Minibinder design against a copper amine oxidase-like N-terminal domain-containing protein from Paenibacillaceae

Target sequence: MKKSWTIALMAAAVVLLPFTAKASEEIAALLVPQFKLVDNGKLIDTSEDTPIMYNEKTYVPLRLVSEALGYEVTWDGANQAIHFKQPEGNYPLLKNEGVQIVSAEPKYDMMTSLDSTHYLGSISLEIVYEVSQDLDREPVLALERLNKDQTVLTTNTQLLNKKKGVYKTTILGDSKRLPYDIKTDRETVIKQMQNDYFYRYKLK

Starting binder, 70 residues: SEERKKTKRMFKQLLKKAIFLKGVSVSEDDIDDIVEQAADQIVQKDPKNEDELETIGYRILMVLLKQHLQ

Co-folded model of the target and the binder:
């Protein structure tokens, strides 16, 4: 909580009713434009969507903050639900105990099987990571493939370097085997591999 | 073992095909080293048949090849 909000509470109680008359009940709240929302040192612009204070709690524009943190936000009117979706890809950046994932990029390889009856597809994740100081042990990067209900289907692990530095490595994802069809182009096969897999990774 | 030798022959064929299609240059010694590493890694994946061996082996070989080329 910011120390300055108590001063604003005293000064602004009468000025604003930001809630719409269409809600199930009406409330009185304070506009607190002096409150700053900061994301890792970057100021979020609230000039068009002012934070409010109600019952000593700060309320912020949901879409503004979520999109500033990199989420896609959609309204599902049929279910009266707000949906949050992470940015494209299933490979969020992470930081844990002296290791930071700086970038993560999926890579796709494909060729025909030795008897030419199938396509062989490979999904891997190219990672750039930083070790900020020498560590006592090699960190373990685990790549988990998930089904749609978040159950872990497979886990692949890889040791990372424990010495201070910046490194590039490739961790195993998954593979696919599809019957060869001369009418099916490579883009279609790659798109199918992209659509079938959800991943999460962890540092141990 | 005879099973491991058969696996290494398949993996060497897969790797050489991939190298050719990518148009990269890899020495025979480095090819053999990559194949040895892949043969070690495949044991933990416990492939149930030759199709799985080929498919999972390809994945392992492509990761090792990329690491070699970096």
């Amino acid at each position: 909580m910011k120390k300055s909000w108590t001063i604003a509470l005293m000064a602004a109680a009468v000025v604003l009713l930001p809630f719409t008359a269409k809600a199930s009940e009406e409330i009185a709240a304070l506009l607190v434009p002096q409150f700053k929302l900061v994301d890792n040192g970057k100021l979020i612009d609230t000039s068009e969507d002012t934070p409010i204070m109600y019952n000593e709690k700060t309320y912020v524009p949901l879409r503004l903050v979520s999109e500033a943190l990199g989420y896609e936000v959609t309204w599902d009117g049929a279910n009266q639900a707000i949906h949050f979706k992470q940015p494209e890809g299933n490979y969020p950046l992470l930081k844990n105990e002296g290791v930071q994932i700086v970038s993560a990029e999926p890579k796709y390889d494909m060729m025909t099987s030795l008897d030419s009856t199938h396509y062989l597809g490979s999904i891997s994740l190219e990672i750039v990571y930083e070790v900020s100081q020498d560590l006592d042990r090699e960190p373990v990067l685990a790549l988990e493939r998930l089904n749609k209900d978040q159950t872990v289907l497979t886990t692949n692990t890889q040791l990372l370097n424990k010495k201070k530095g910046v490194y590039k490595t490739t961790i195993l994802g998954d593979s696919k085997r599809l019957p060869y069809d001369i009418k099916t182009d490579r883009e279609t096969v790659i798109k199918q591999m992209q659509n079938d897999y959800f991943y999460r990774y962890k540092l141990k | 073992s005879e099973e491991r030798k058969k696996t290494k022959r398949m993996f060497k064929q897969l790797l050489k095909k991939a190298i050719f299609l990518k148009g990269v240059s890899v020495s025979e010694d480095d090819i053999d080293d990559i194949v040895e590493q892949a043969a070690d890694q495949i044991v933990q994946k416990d492939p149930k048949n030759e199709d799985e061996l080929e498919t999972i082996g390809y994945r392992i070989l492509m990761v090792l090849l990329k690491q070699h080329l970096q």

The site lay mostly on the target's strands, with Ser113 and Leu114 in a loop. Helix 1 of the binder covered target Met111 and Leu114, while helix 3 ran across target Leu120, Ser122, Thr170 and Leu172 and reached Arg177. Helix 2 touched target Asn156 through binder Lys45. All structures and binding effects here are model predictions, and experiments might show something different.

Each candidate was made from, and compared with, the reference: the best design so far, initially the starting binder. Changes always refer to binder residues.

Candidate 1. Q13L, E54D and R59K greatly reduced predicted binding. In the reference, Gln13 on helix 1 had rested against target Leu114. On helix 3, Glu54 had formed a salt bridge with target Arg177, and Arg59 one with target Asp174. Asp and Lys kept those charges with less reach, but the model could not place the candidate reliably, and no single change could be blamed.

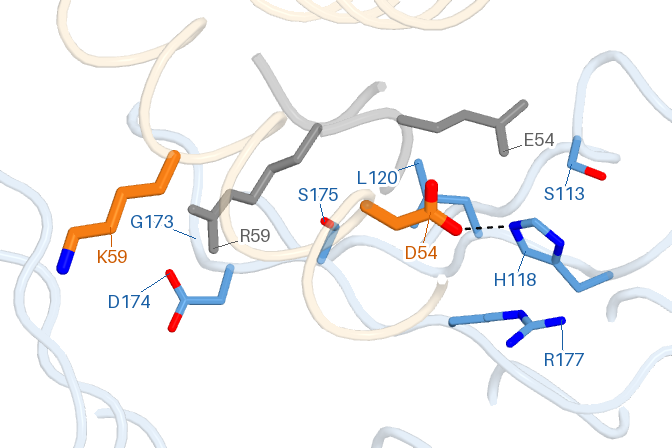
E54D and R59K near target Asp174 and Arg177, with old side chains in gray, new ones in orange and target residues in blue. The close-ups each come from a single predicted structure, whose polar contacts are dashed; some don't hold up in repeat predictions, and the text doesn't count them.

Candidate 2. With E54K, T55Q and R59M, all on helix 3, the binder underperformed badly in silico. Thr55 had lain along target Ser175, Lys176 and Arg177, hydrogen bonding to the last. Reversing the charge at 54 may have repelled Arg177, and Met59 could not form a salt bridge with target Asp174. Without a dependable binding mode, these explanations remained tentative.

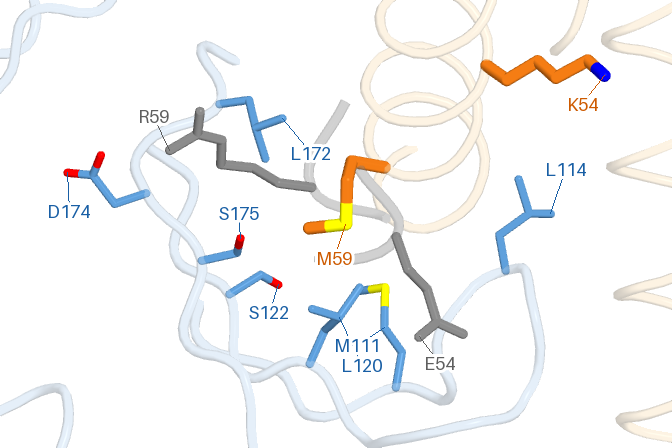
R59M and E54K with target Leu120, Leu172 and Asp174.

Candidate 3. Combining Q13F, A18V and V63E gave a large predicted loss. Ala18 on helix 1 had only grazed target Met111, and Val63 on helix 3 had sat against target Thr170 and Leu172. A carboxylate beside that leucine may have been costly, as may the bulk added to helix 1, but no trustworthy complex emerged to distinguish them.

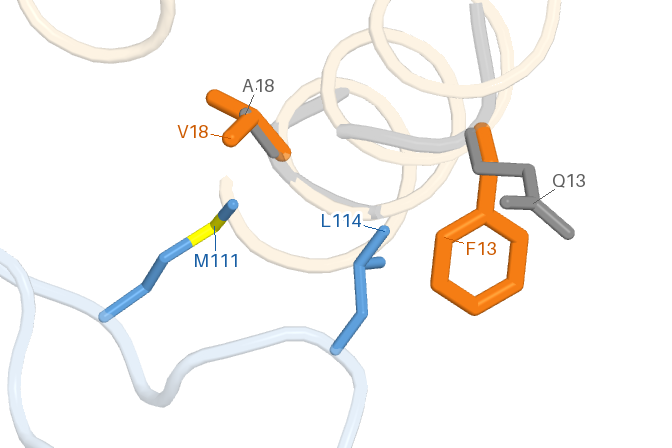
Q13F and A18V overlaid on the reference pose, beside target Met111 and Leu114.

Candidate 4. K17N, E54M and R59H made the binder much less likely to bind, by the model. Lys17 on helix 1 had lain against target Met111 and hydrogen bonded to the backbone of target Thr112 and Ser113. Asn was probably too short to do both, and the other changes removed charged partners of target Arg177 and Asp174. The candidate's placement was uncertain, leaving the cause unresolved.

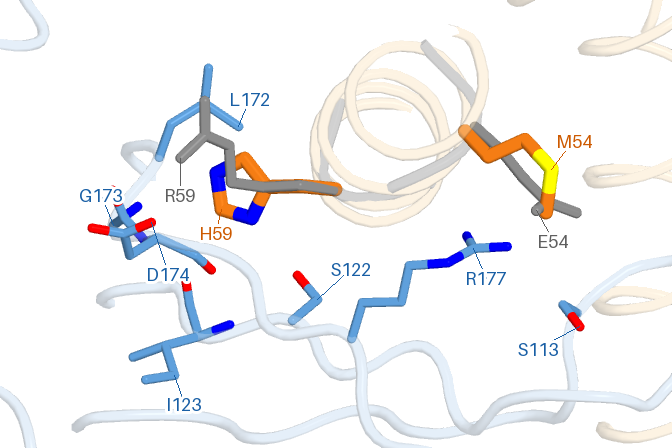
R59H and E54M overlaid on the reference pose, with target Leu172, Asp174 and Arg177.

Candidate 5. The set K22M, E54A and T55K was predicted to be very harmful. It removed the salt bridge from Lys22, on helix 1, to target Asp109, and the one from Glu54 to target Arg177. It also put a positive charge where Thr55 had touched target Lys176 and Arg177. Repulsion there was plausible, though the model offered no reliable structure to check.

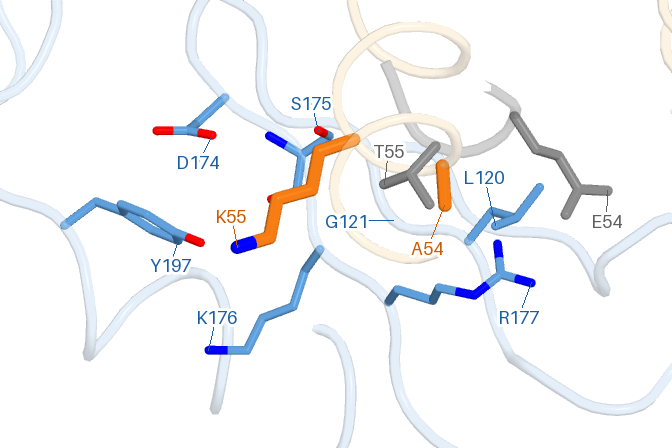
E54A and T55K overlaid on the reference pose, near target Leu120, Lys176 and Arg177.

Candidate 6. Q13R left predicted binding essentially unchanged. Arg13 leaned on target Leu114 just as Gln13 had. The contact probably relied on the carbon stem that both side chains offer, with little role for the tip. The change was not kept.

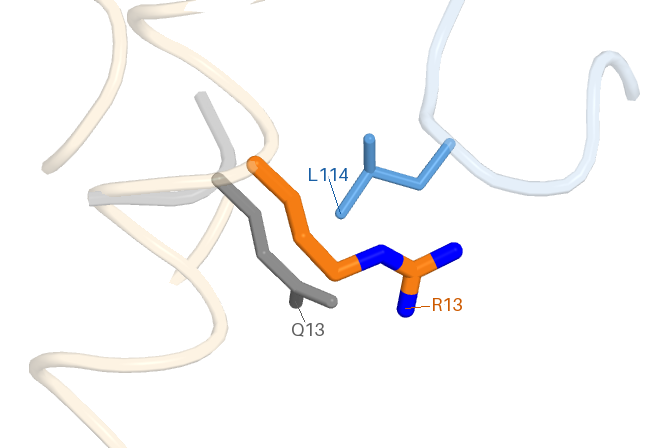
Q13R beside target Leu114.

Candidate 7. Y58F, in the middle of helix 3, was predicted to be harmless but brought no gain. Phe58 retained the tyrosine's packing against target Asp109, Met110, Met111, Leu120, Gly121 and Ser122, losing only the hydrogen bond to the Met110 backbone. This suggested that the ring mattered more than its hydroxyl. The reference kept Tyr58.

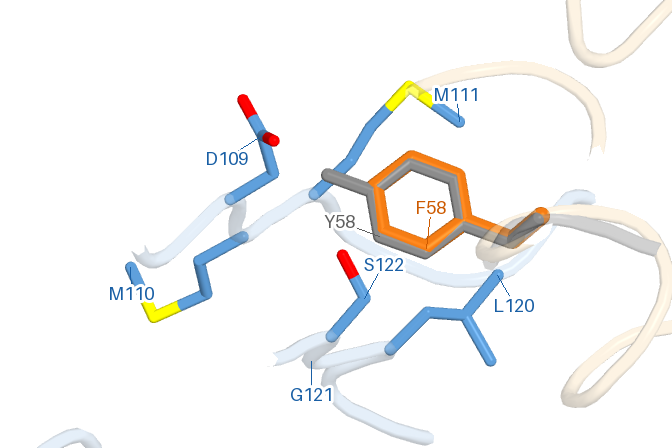
Y58F among target Met110, Met111, Leu120 and Ser122.

Candidate 8. Y58I reduced predicted binding. Ile58 still reached target Met111 and Leu120 but no longer met Asp109, Met110, Gly121 or Ser122. Binder Thr55 also traded its hydrogen bond to target Arg177 for a backbone one to Ser175. Hydrophobicity alone seemed insufficient, as a short, branched side chain could not cover the surface that a flat ring did.

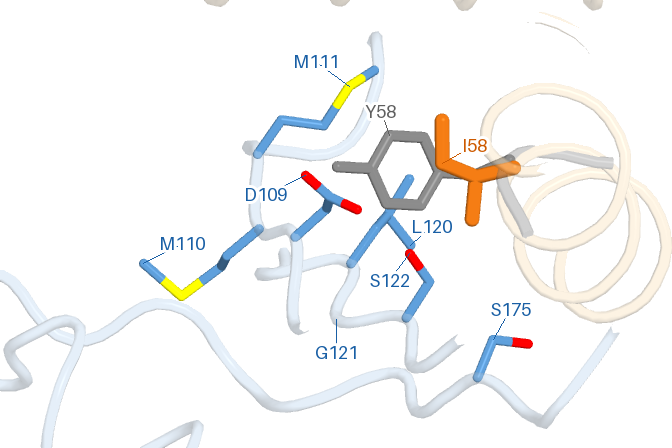
Y58I with target Met110, Met111, Leu120, Gly121 and Ser122.

Candidate 9. A18M, V63A and K66L together improved predicted binding, and this candidate became the reference. Met18 packed against target Met111, which Ala18 had hardly reached. Ala63 kept only a light touch on target Leu172. Leu66, near the end of helix 3, settled against that leucine, giving up the lysine's salt bridge to target Asp109 and hydrogen bond to Ser124.

Elsewhere, binder Arg59 gained hydrogen bonds to target Asn156 and the Leu172 backbone, while binder Lys17 and Tyr58 lost theirs to the backbone of target Ser113 and Met110, respectively. Better nonpolar coverage of Met111 and Leu172 may have outweighed the polar losses, but none of the changes was tested alone.

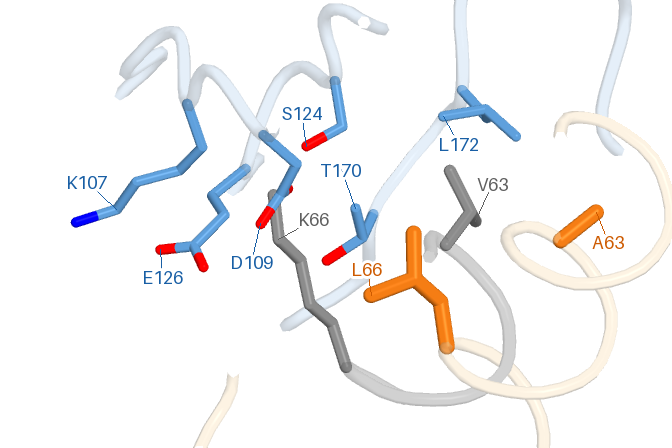
K66L and V63A with target Asp109, Ser124, Thr170 and Leu172.

Candidate 10. L14A, Y58S and Q70N produced a steep predicted loss. Leu14 on helix 1 had spanned target Met111 and Leu114, and Tyr58 had covered Met111 and Leu120. Gln70, at the binder's tail, had only brushed target Thr169 and Thr170. No credible complex was found. Shrinking both large side chains around Met111 seemed the likeliest cause.

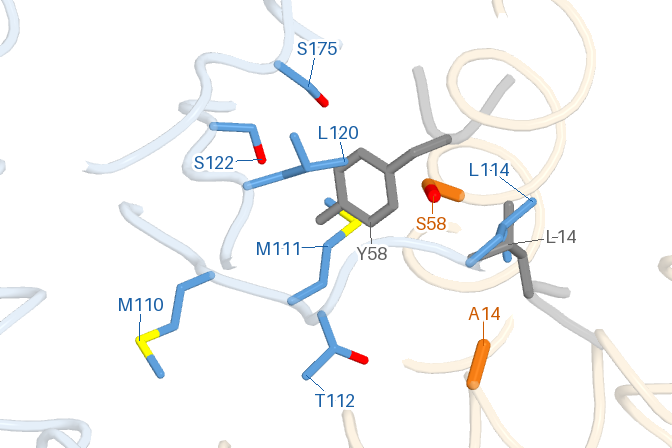
Y58S and L14A near target Met111, Leu114 and Leu120.

Candidate 11. A binder carrying E54T, Y58W and Q70T fell far short of the reference in silico. Trp kept an aromatic ring at 58 but may have been too large for the space by target Met111, Leu120 and Gly121. Thr54 also lacked the charge that had paired with target Arg177. The model settled on no clear arrangement, so the effect of Trp itself stayed unknown.

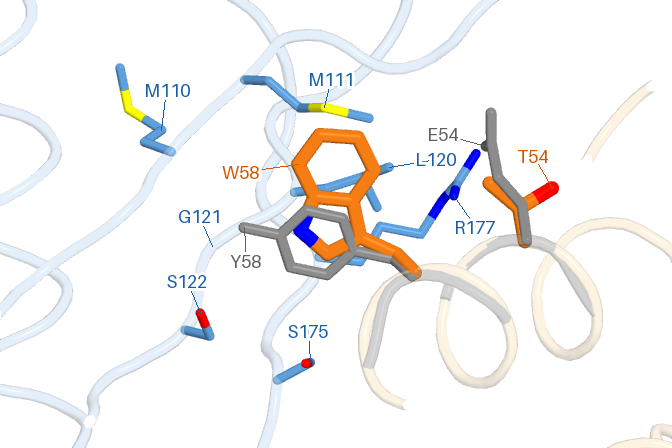
Y58W and E54T overlaid on the reference pose, with target Met111, Leu120, Gly121 and Arg177.

Candidate 12. R59G gave a predicted gain and was carried into the reference. Arg59 had packed against target Leu172 and Ser175 and hydrogen bonded to Asn156 and the backbone of Leu172 and Gly173. Gly59 made only faint contact with target Ser122, Leu172 and Ser175, so the gain was not explained locally.

Binder Lys17, however, recovered its bond to the target Ser113 backbone, and binder Lys45 bonded to target Asn156 and the Thr155 backbone. Binder Tyr58 and Met62 lost contact with target Ser175 and Leu172, respectively. Removing the long side chain may have let the binder seat better, despite glycine's usual cost in a helix.

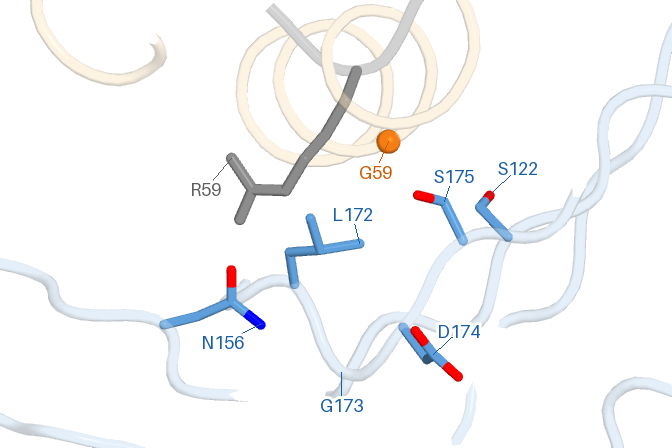
R59G with target Asn156, Leu172, Gly173 and Ser175.

Candidate 13. G59Q underperformed in silico. Gln59 made hydrogen bonds to target Gly173 and Ser175 and packed against Asp174, all more than glycine had offered. Yet the bonds that binder Lys17 and Lys45 had just gained disappeared, and Tyr58 and Met62 resumed their earlier contacts. This reversal supported the idea that a long side chain at 59 helped locally at the expense of the overall fit.

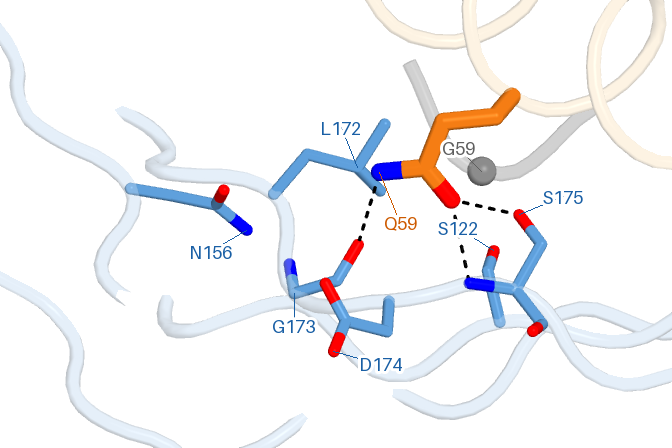
G59Q beside target Gly173, Asp174 and Ser175.

Candidate 14. Predicted binding dropped sharply with E54L, I56R and Y58T, all on helix 3. Ile56 had scarcely touched target Ser175, and Leu54 could not pair with target Arg177. Thr58 was short and branched like the earlier Ile, so loss of the ring over target Met111 and Leu120 was a reasonable suspect. There was no firm placement to confirm it.

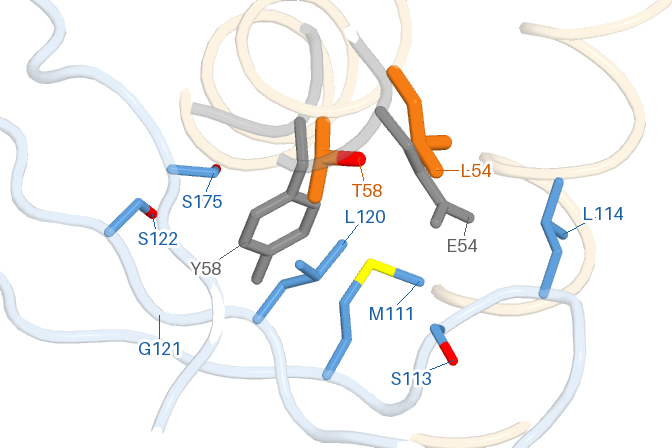
Y58T and E54L near target Met111, Leu114 and Leu120.

Candidate 15. E54N, Y58L and G59A left the binder far less likely to bind, by the model. The set neutralized a partner of target Arg177, replaced the ring at 58 with an aliphatic group, and added a methyl near target Leu172 and Ser175. The result again fitted a need for the ring, but the modelled complex was unreliable and the effects could not be separated.

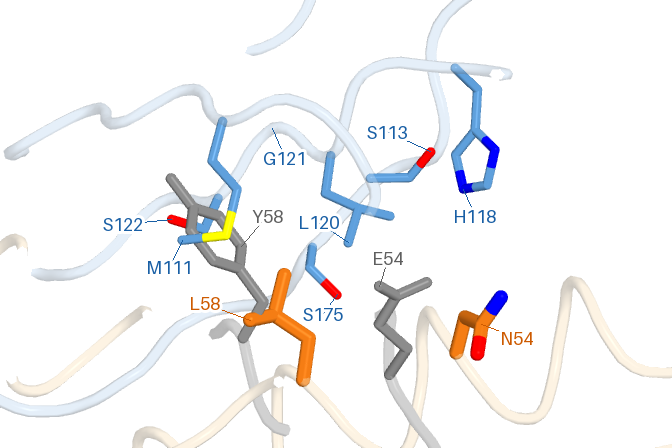
Y58L and E54N with target Met111, Ser113 and Leu120.

Candidate 16. With E54A alone, predicted binding was about unchanged, and the reference stood. Ala54 just reached target Leu120, losing the glutamate's salt bridge to Arg177, hydrogen bond to the Leu114 backbone and packing against Ser113. Binder Asp51 stopped packing against Arg177 but kept its salt bridge, which may have sufficed. The earlier losses involving position 54 therefore need not have come from removing Glu54, although the replacements or backgrounds differed.

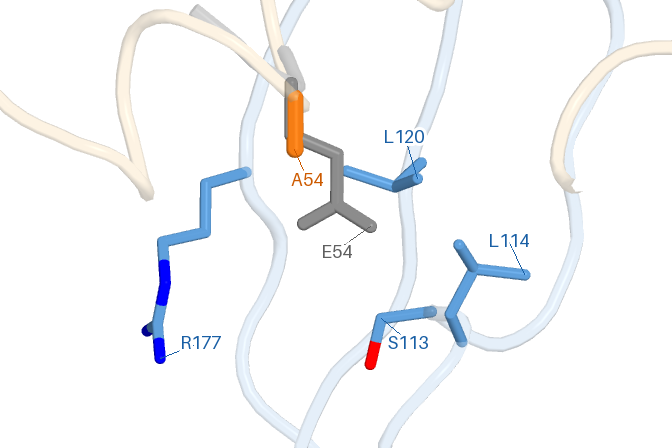
E54A with target Ser113, Leu114, Leu120 and Arg177.

The best design was candidate 12, carrying A18M, R59G, V63A and K66L. It far outperformed the starting binder in silico, and its interface was predicted with confidence.

Final sequence: SEERKKTKRMFKQLLKKMIFLKGVSVSEDDIDDIVEQAADQIVQKDPKNEDELETIGYGILMALLLQHLQ

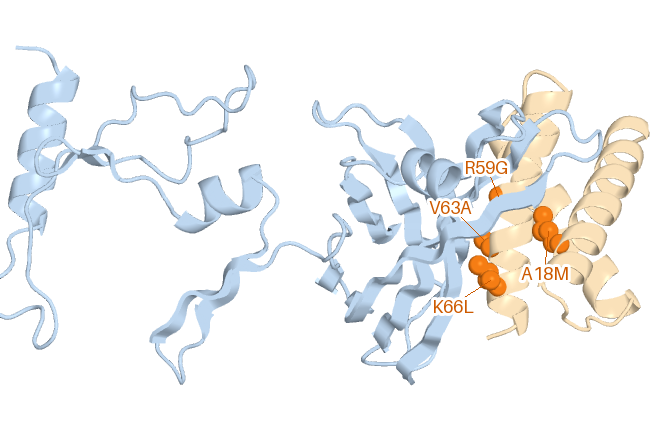
The final complex, with the target in pale blue, the binder in pale orange and side chains that differ from the start as orange spheres.

The predictions favored a binder with a Tyr or Phe ring at 58, lying across target Met110, Met111 and Leu120 to Ser122, and Gly rather than Arg or Gln at 59. They also favored Met18, Ala63 and Leu66 as a set, which in the final design placed nonpolar side chains against target Met111, Leu172 and Thr170. Binder Leu14, Lys17 and Leu21 completed the cover over Met111. Polar contacts came from binder Lys17 to target Thr112 and Ser113, Lys22 to Asp109, Lys45 to Thr155 and Asn156, and Asp51 to Arg177, though none of these residues was changed alone.

Position 13 tolerated Arg, and position 54 tolerated Ala. The clearest things to avoid, by the model, were a short, branched side chain at 58 and a long one at 59. Combinations that included Ala14, Asn17, Lys55 or Glu63 were also disfavored, with the individual causes unresolved.